Walking through mutations in an antibody against a YdeI/OmpD-associated protein

The target is a YdeI/OmpD-associated family protein from Bacteroidota, possibly a single domain of it: MEELIIPEDLDEAFQHYAGSKEYFLGLSKSVKKMMLQWIVLAKRPDTRKKRIDEIAARAAEKDRPKQFQ

The starting antibody Fv, numbered sequentially along each chain, is: VH: EVKLEESGGGLVQPGGSLKLSCAASGFTIDDYHMSWVRQTPDKRLELVAATIPIIDKTYYPDSVKGRFTISRDRAKNTLYLQMSSLKSEDTAMYYCTRSEYRNARRIDYWGQGTLVTVSA VL: DIVMTQSQKFMSTSVGDRVTVTCKASQNIGNYLAWYQQKPGQSPKGLIYSATTRFSGVPDRFIGSGSGTDFTLTISNVQSGDLAEYFCQQYYTPPFTFGAGTKLELK

Structure prediction before any mutation:
């Protein structure tokens, strides 16, 4: 079953950047899924944190990580 | 212990240039949003440069855009502010600041400041 | 640019009093507001972020409140060490602007 659930740590990161969650939620389902999978594929906690922080920081700039353009 | 130590301030004539340095210790500058905030003689505060390393982006307000450049040296763990075309209104105490990584836009540490005076 | 207005430049108080410093934003900034304290001869220090959350080590007598456009910093049981200048800052959208400051003085 595919679910587009925003992880708690990603949701917390969005709260630091005005407008970031709204931008993310406005993306297509397939783009959101790829970005969430990118977070899940991180094997190390610090890699996961960096991916989350990049998604949120770029979303505040109405942008996404380069590989999801 | 987090420490921010600014240097490079001084007296400069209008139209001149100056480069400020901020030596950071107790943390890695690439892990944090770093900025320069100035305080003019009337005590008003203005953020004049910021760097957002995670997205490789810099920010400048219109008051200094095109004249000020923020940069960093990872090997020295040092933040810089290159100032050019200086004006009398740029006279201020310049603070190096760190923003908490997860709370990237609010400041959790301020240096002691370095004074820049622009006077004919 | 979002203008942050601190309408009182100076406030007089006595040790033990309760004082309220106000800050008004020219547009809705949600809770993206910080308060800083600057004691004479020192650099600023963080007090409050997210409008209501104290920075680590800040005494609980410093109380931030408000959201949207109207914000307050309340200092209960004022101590002599609280005699400082207080600045609000919005970090909602660039440029991240500051209020002009409110200086707290002893009567």
């Amino acid at each position: 079953m595919e679910e587009l659930i925003i992880p708690e740590d990603l949701d917390e990161a969005f709260q630091h950047y005005a407008g970031s969650k709204e931008y993310f939620l406005g993306l297509s389902k397939s783009v959101k899924k790829m970005m969430l999978q990118w977070i899940v594929l991180a094997k190390r906690p610090d890699t996961r944190k960096k991916r989350i922080d990049e998604i949120a920081a770029r979303a505040a700039e109405k942008d996404r990580p380069k590989q999801f353009q | 212990e987090v420490k921010l130590e600014e240097s490079g301030g001084g007296l400069v004539q209008p139209g001149g240039s100056l480069k400020l340095s901020c030596a950071a210790s107790g943390f890695t500058i690439d892990d944090y949003h770093m900025s320069w905030v100035r305080q003019t003689p009337d005590k008003r505060l203005e953020l004049v440069a910021a760097t957002i390393p995670i997205i490789d982006k810099t920010y400048y307000p219109d008051s200094v855009k095109g004249r000020f450049t923020i940069s960093r040296d990872r090997a020295k763990n040092t933040l810089y502010l290159q100032m050019s075309s200086l004006k009398s209104e740029d006279t201020a105490m310049y603070y190096c600041t760190r923003s908490e990584y997860r709370n990237a836009r609010r400041i959790d540490y301020w240096g002691q400041g370095t004074l820049v005076t622009v006077s004919a | 640019d979002i203008v942050m207005t601190q309408s009182q430049k100076f406030m007089s108080t006595s040790v033990g009093d309760r004082v309220t410093v106000t800050c008004k934003a020219s547009q809705n900034i949600g809770n993206y507001l910080a308060w800083y304290q600057q004691k004479p001869g020192q650099s600023p220090k963080g007090l409050i972020y997210s409008a209501t959350t104290r920075f680590s080590g800040v005494p609980d007598r410093f109380i931030g409140s408000g959201s949207g456009t109207d914000f307050t910093l309340t200092i209960s049981n004022v101590q002599s060490g609280d005699l400082a200048e207080y600045f609000c800052q919005q970090y909602y959208t660039p440029p991240f602007t500051f209020g002009a400051g409110t200086k707290l003085e002893l009567k």

All structures here, and all verdicts on whether binding rises, falls or holds, are computed rather than measured.

The first trial changes heavy histidine 33 to asparagine, and the complex is predicted to be about as tightly bound as before. His33, in CDR-H1, hydrogen-bonds to the target's Tyr17 and rests against it, whereas the smaller asparagine only grazes it. Heavy Arg105 also loses contact with Tyr17, but the backbone of heavy Tyr101 gains a hydrogen bond to it, which may compensate. The starting design remains the running best.

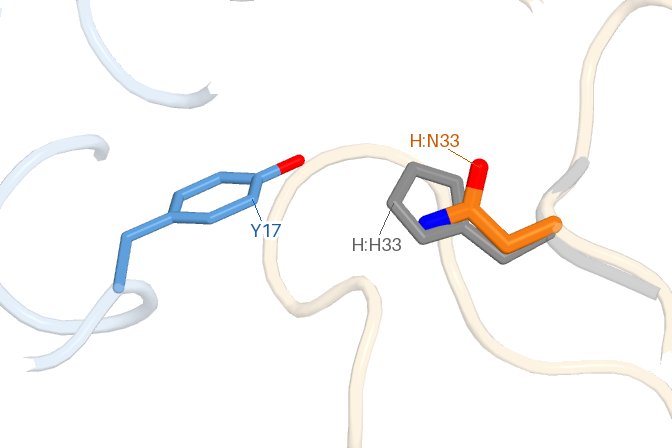
Heavy histidine 33 to asparagine beside target Tyr17, with the old side chain gray, the new one orange and the target blue. These views use one predicted model apiece and draw its polar contacts as dashes; only those that persist from model to model count as bonds in the text.

The next trial combines heavy histidine 33 to arginine, heavy asparagine 103 to serine and light tyrosine 32 to leucine. With these in place, the antibody is expected to bind worse. In the running best, heavy Asn103 in CDR-H3 hydrogen-bonds to the target's His16, while light Tyr32 in CDR-L1 bonds to the backbone of target Gln15 and lies against Tyr17 and Ala18. The variant cannot be placed reliably on the target, so its contacts are unknown and no single mutation can be blamed.

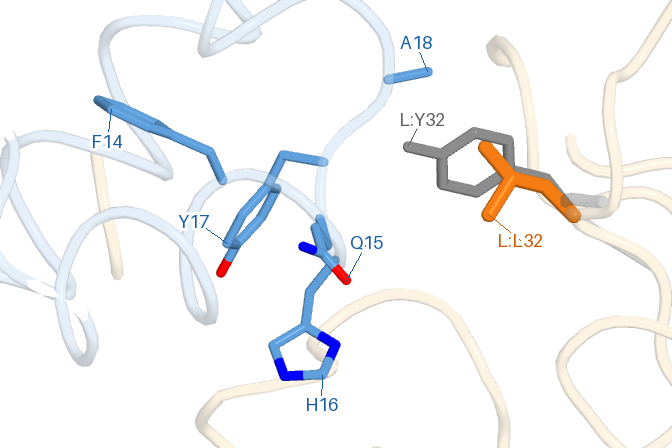
Light tyrosine 32 to leucine near target residues Phe14 to Ala18, with the variant laid onto the earlier design's pose.

Relative to the running best, heavy tyrosine 101 to lysine, heavy asparagine 103 to glutamine and light tyrosine 32 to threonine together make a poorer predicted binder. Heavy Tyr101 lies against the target's Lys49 and Asp53 and hydrogen-bonds to the latter. Lysine could pair with that aspartate, but it gives up the ring and brings positive charge near Lys49. With the contacts of heavy Asn103 and light Tyr32 also at stake, and no dependable pose, the cause stays open.

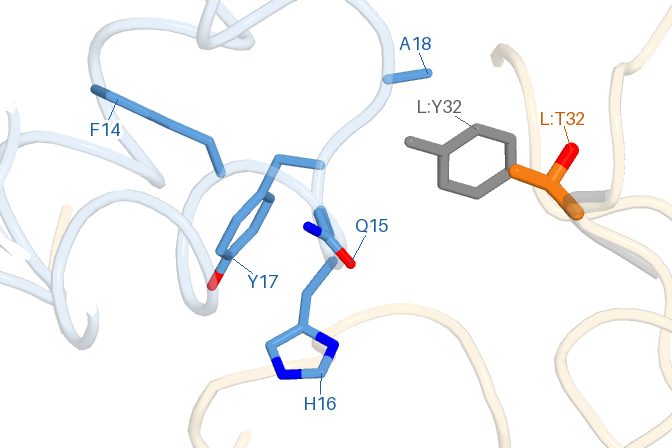
Light tyrosine 32 to threonine near target residues Phe14 to Ala18, with the variant laid onto the earlier design's pose.

Changing heavy asparagine 103 to glycine, light tyrosine 32 to arginine and light tyrosine 92 to arginine appears unfavorable to predicted binding. Both tyrosines rest on the target's Ala18, whose methyl group offers an arginine no charged partner, and glycine has no side chain to offer His16. These are only possible reasons, since the placement is again uncertain.

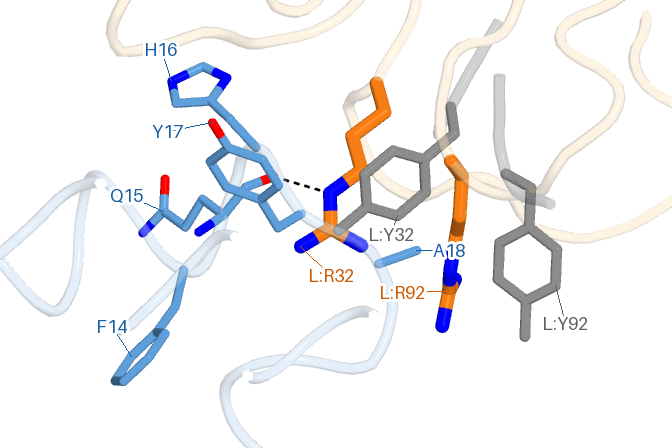
Light tyrosines 32 and 92, each changed to arginine, near target residues Phe14 to Ala18.

With light tyrosine 32 to leucine alone, the modelled complex seems more loosely bound and has no trustworthy pose. This isolates a position shared by the previous three trials. Leucine is hydrophobic, but it cannot hydrogen-bond to the target's Gln15 backbone or lay a flat face against Tyr17 and Ala18. Losing this tyrosine may therefore have contributed to each of those results, and the running best keeps it.

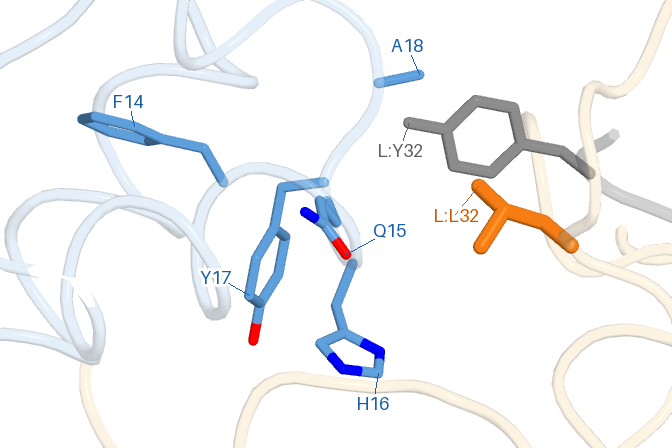
Light tyrosine 32 to leucine beside target Gln15, Tyr17 and Ala18.

The next trial brings together heavy asparagine 103 to tyrosine, light threonine 93 to asparagine and light proline 95 to leucine. The antibody is now predicted to bind far better, and all three are carried into the running best. Heavy Tyr103 gives up the hydrogen bond to the target's His16 but still presses against it, now with a broad aromatic ring. The two light positions, in CDR-L3, make no lasting target contact before or after.

Nearby, heavy Arg102 no longer sits close to the like charge of target Lys49, and it gains a salt bridge to Asp53 and contact with Ala13. Heavy Tyr101 leaves Lys49 and gains a backbone hydrogen bond to Tyr17, while heavy Arg105 loses contact with that ring. A better-seated CDR-H3 could explain the gain, but the light mutations may also reshape the loops, so none earns the credit alone.

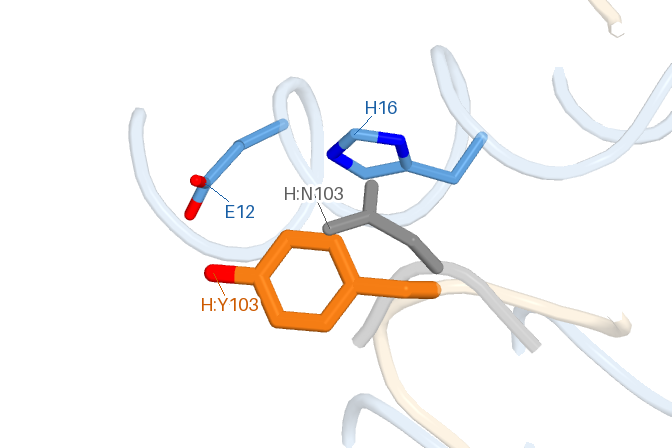
Heavy asparagine 103 to tyrosine with target Glu12 and His16.

Relative to this running best, heavy aspartate 31 to tyrosine, heavy tyrosine 59 to phenylalanine and heavy alanine 104 to glycine make a much poorer predicted binder. Tyr31 leans on the target's Lys50, which the aspartate only brushed, but it removes a complementary charge. Phe59 lacks the hydroxyl that bonded to target Glu61 and loses most of that contact. Gly104 lacks the methyl that sat against target Tyr17, and may also loosen the loop. Any of these could contribute.

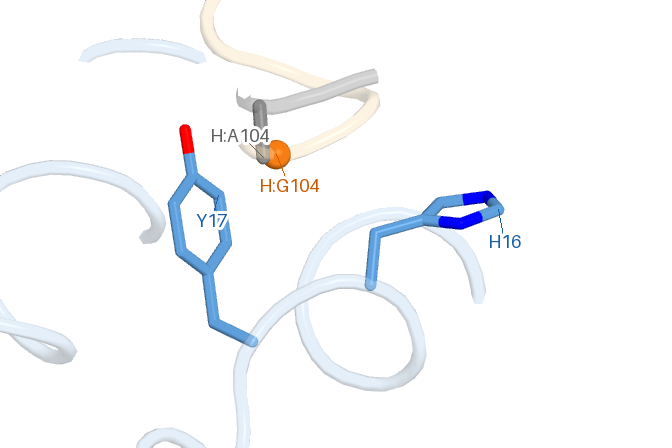
Heavy alanine 104 to glycine beside target His16 and Tyr17.

In the following trial, heavy arginine 102 to valine is computed to be strongly unfavorable to binding. The arginine forms salt bridges with the target's Glu12 and Asp53 and lies against Ala13. Short, uncharged valine only skims His16, Lys49 and Asp53. A new contact between heavy Ile54 and target Lys50 evidently does not make up for leaving this acidic site without its partner.

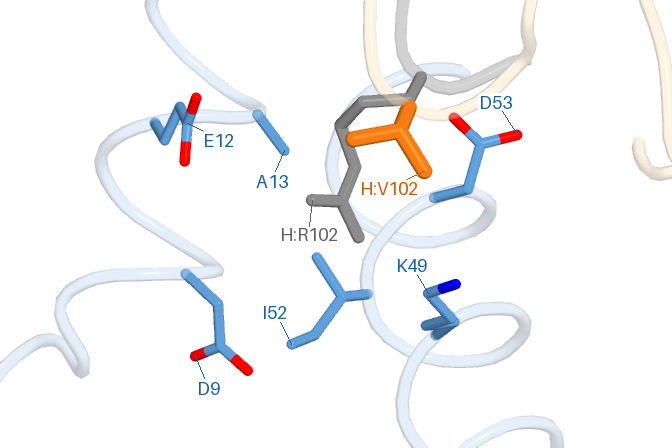
Heavy arginine 102 to valine among target Glu12, Ala13, Lys49 and Asp53.

With heavy isoleucine 52 to methionine, the predicted complex seems more tightly bound, and this becomes the running best. The isoleucine, in CDR-H2, has no steady hold on the target. Methionine is longer and unbranched, and it reaches both Tyr17 and Ala57 there, probably filling a nonpolar gap. Heavy Lys57 also recovers a salt bridge to target Glu61 that it made in the starting design.

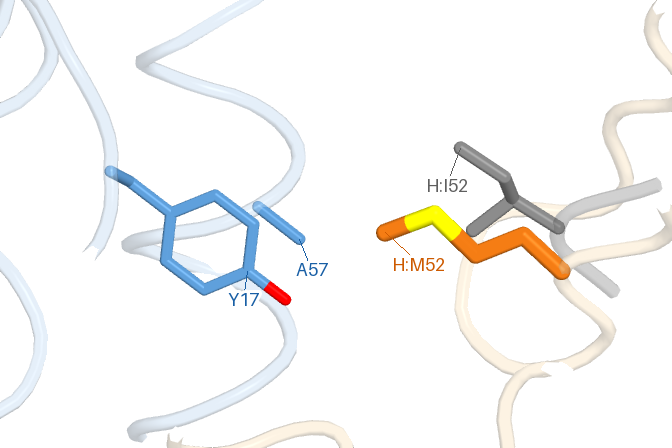
Heavy isoleucine 52 to methionine with target Tyr17 and Ala57.

Next comes light tyrosine 92 to leucine, with which the antibody is expected to bind worse. The tyrosine rests on the target's Ala18, and leucine hardly reaches it. Hydrophobic character alone seems insufficient here, perhaps because covering such a small side chain takes the reach and breadth of a ring.

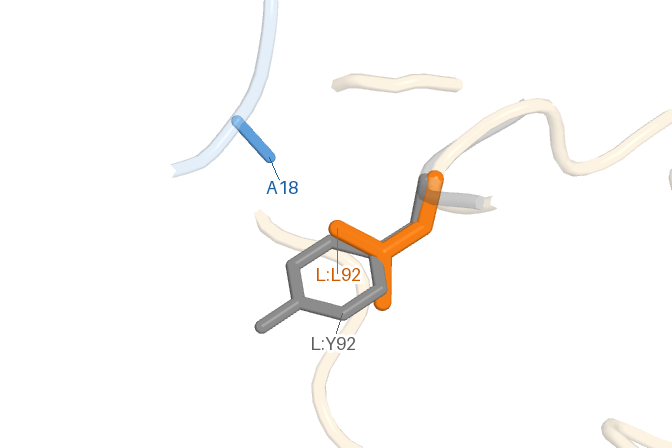
Light tyrosine 92 to leucine beside target Ala18.

Relative to the running best, heavy arginine 102 to lysine makes a far poorer binder in the prediction. Although the charge is kept, lysine loses the salt bridges to target Glu12 and Asp53 and only grazes the latter. Heavy Met52, Ile54 and Lys57 also lose their contacts with target Ala57, Asp53 and Glu61, respectively. Arginine's wide, flat guanidinium group can probably span the two acids in a way that lysine's single amino group cannot.

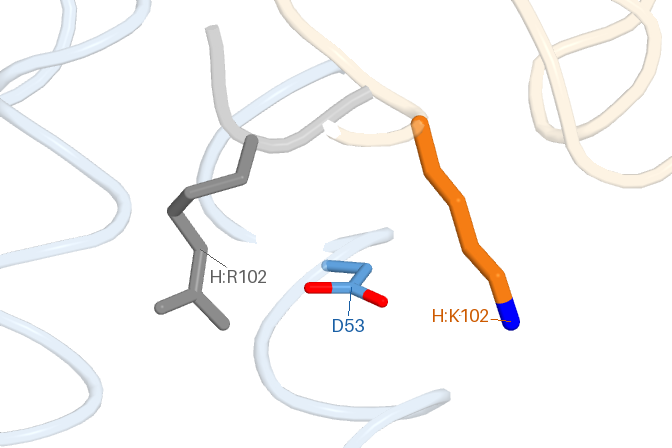
Heavy arginine 102 to lysine near target Asp53, with the old binder laid onto the new pose.

The combination of heavy isoleucine 55 to leucine, heavy arginine 105 to lysine and light tyrosine 91 to phenylalanine appears highly unfavorable to modelled binding. In the running best, heavy Ile55 fits against the target's Ala57 and Arg58, heavy Arg105 pairs with Glu61, and light Tyr91 just brushes His16. The variant has no reliable pose to show which change matters. Substitutions that look conservative can still alter branching, reach and hydrogen bonding.

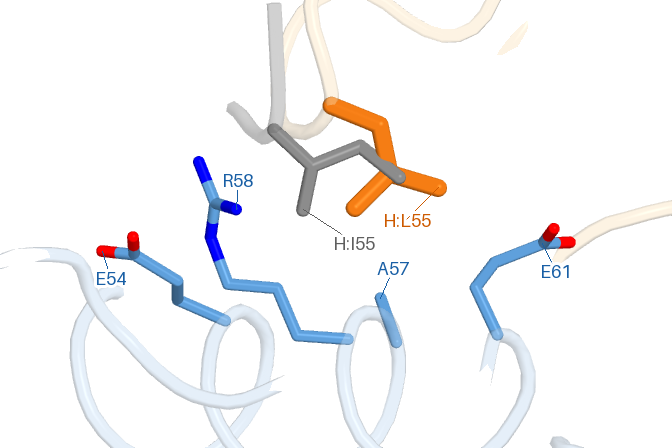
Heavy isoleucine 55 to leucine near target Glu54, Ala57, Arg58 and Glu61.

With heavy methionine 52 to isoleucine, heavy isoleucine 54 to lysine and light tyrosine 49 to leucine, the complex is predicted to be much more loosely bound. The first mutation undoes the earlier gain. Heavy Ile54 lies against the target's Lys50, Asp53 and Glu54, where a lysine would meet like as well as opposite charge. Light Tyr49, in the framework, has only a glancing contact with target His16. The pose is too uncertain to apportion the loss.

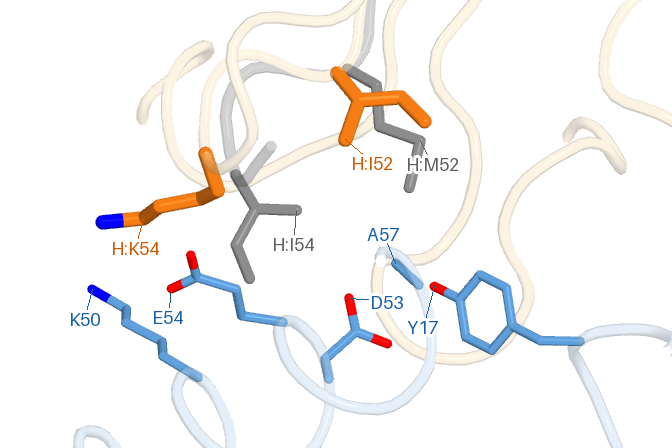
Heavy isoleucine 54 to lysine and methionine 52 to isoleucine with target Tyr17, Lys50, Asp53, Glu54 and Ala57.

Another trial joins heavy methionine 52 to leucine, heavy arginine 102 to glutamine and light tyrosine 32 to leucine, and the antibody is expected to bind far worse. Heavy Leu52 scarcely meets the target's Tyr17 and Ala57. Neutral heavy Gln102 replaces the salt bridges with a backbone hydrogen bond to Asp53. Light Leu32 still rests on His16, but loses the tyrosine's packing on Tyr17 and Ala18 and its bonds to the Gln15 and Ala18 backbone. Heavy Lys57 and Arg105 also let go of Glu61, so the damage is spread across the interface.

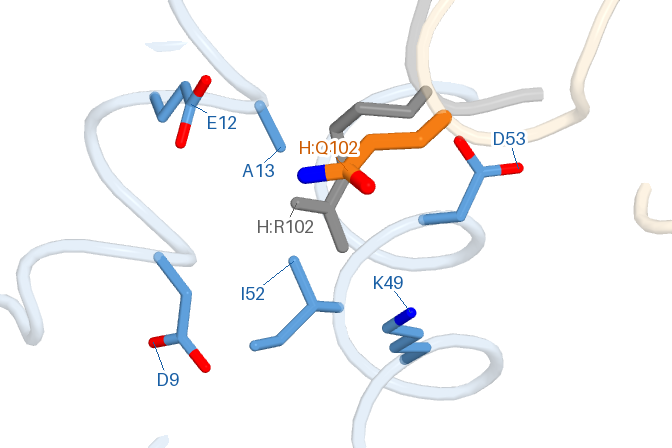
Heavy arginine 102 to glutamine among target Glu12, Ala13, Lys49 and Asp53.

Relative to the running best, heavy arginine 102 to histidine makes a much poorer predicted binder. Histidine packs against and hydrogen-bonds to the target's Lys49 and Asp53, but it is shorter, usually neutral and no longer engages Glu12. Heavy Met52 slips off target Tyr17 and Ala57, although heavy Ile55 gains a backbone hydrogen bond to Arg58. As with valine and lysine, the loss suggests that arginine's shape and charge are needed together.

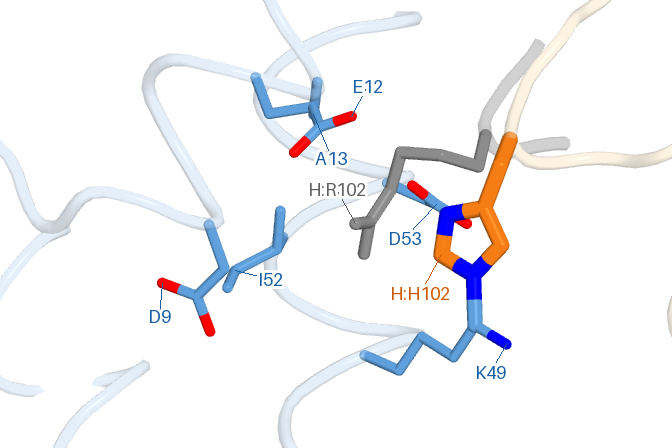
Heavy arginine 102 to histidine among target Glu12, Ala13, Lys49 and Asp53.

The best design overall carries heavy asparagine 103 to tyrosine, heavy isoleucine 52 to methionine, light threonine 93 to asparagine and light proline 95 to leucine. It has a confidently modelled interface and is predicted to bind far better than the start.

Its sequence is: VH: EVKLEESGGGLVQPGGSLKLSCAASGFTIDDYHMSWVRQTPDKRLELVAATMPIIDKTYYPDSVKGRFTISRDRAKNTLYLQMSSLKSEDTAMYYCTRSEYRYARRIDYWGQGTLVTVSA VL: DIVMTQSQKFMSTSVGDRVTVTCKASQNIGNYLAWYQQKPGQSPKGLIYSATTRFSGVPDRFIGSGSGTDFTLTISNVQSGDLAEYFCQQYYNPLFTFGAGTKLELK

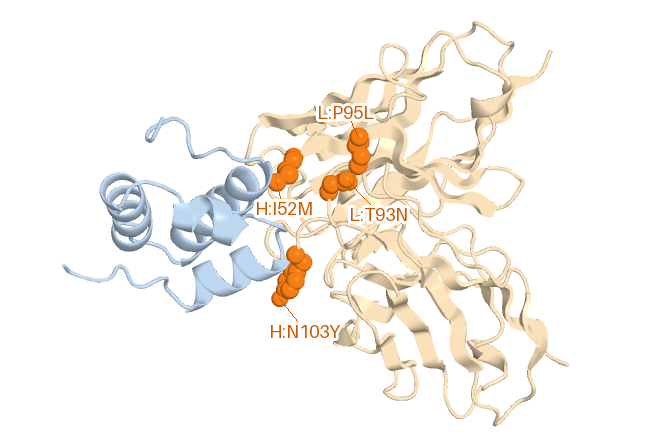
The whole final complex, with the target pale blue, the binder pale orange and the side chains that differ from the start as orange spheres.

The predictions most clearly favor arginine at heavy 102, bridging the target's Glu12 and Asp53. Around the target loop that holds Tyr17 and Ala18, they favor tyrosines at light 32 and 92, and a long, flexible methionine at heavy 52 that reaches from Tyr17 to Ala57. Heavy Tyr103 on target His16 is favored as part of a set with light Asn93 and Leu95.

Other contacts were tested only in combination or not at all, so the case for keeping them is less direct. Heavy Tyr101 and Ala104 hold target Tyr17, heavy Ile54 and Ile55 cover the helix from Lys50 to Arg58, and heavy Asp31 pairs with Lys50. Heavy Lys57, Tyr59 and Arg105 supply positive charge and hydrogen bonding to Glu61. The predictions argue against replacing heavy Arg102, even with lysine, against trading light Tyr32 or Tyr92 for leucine, and against returning to isoleucine at heavy 52.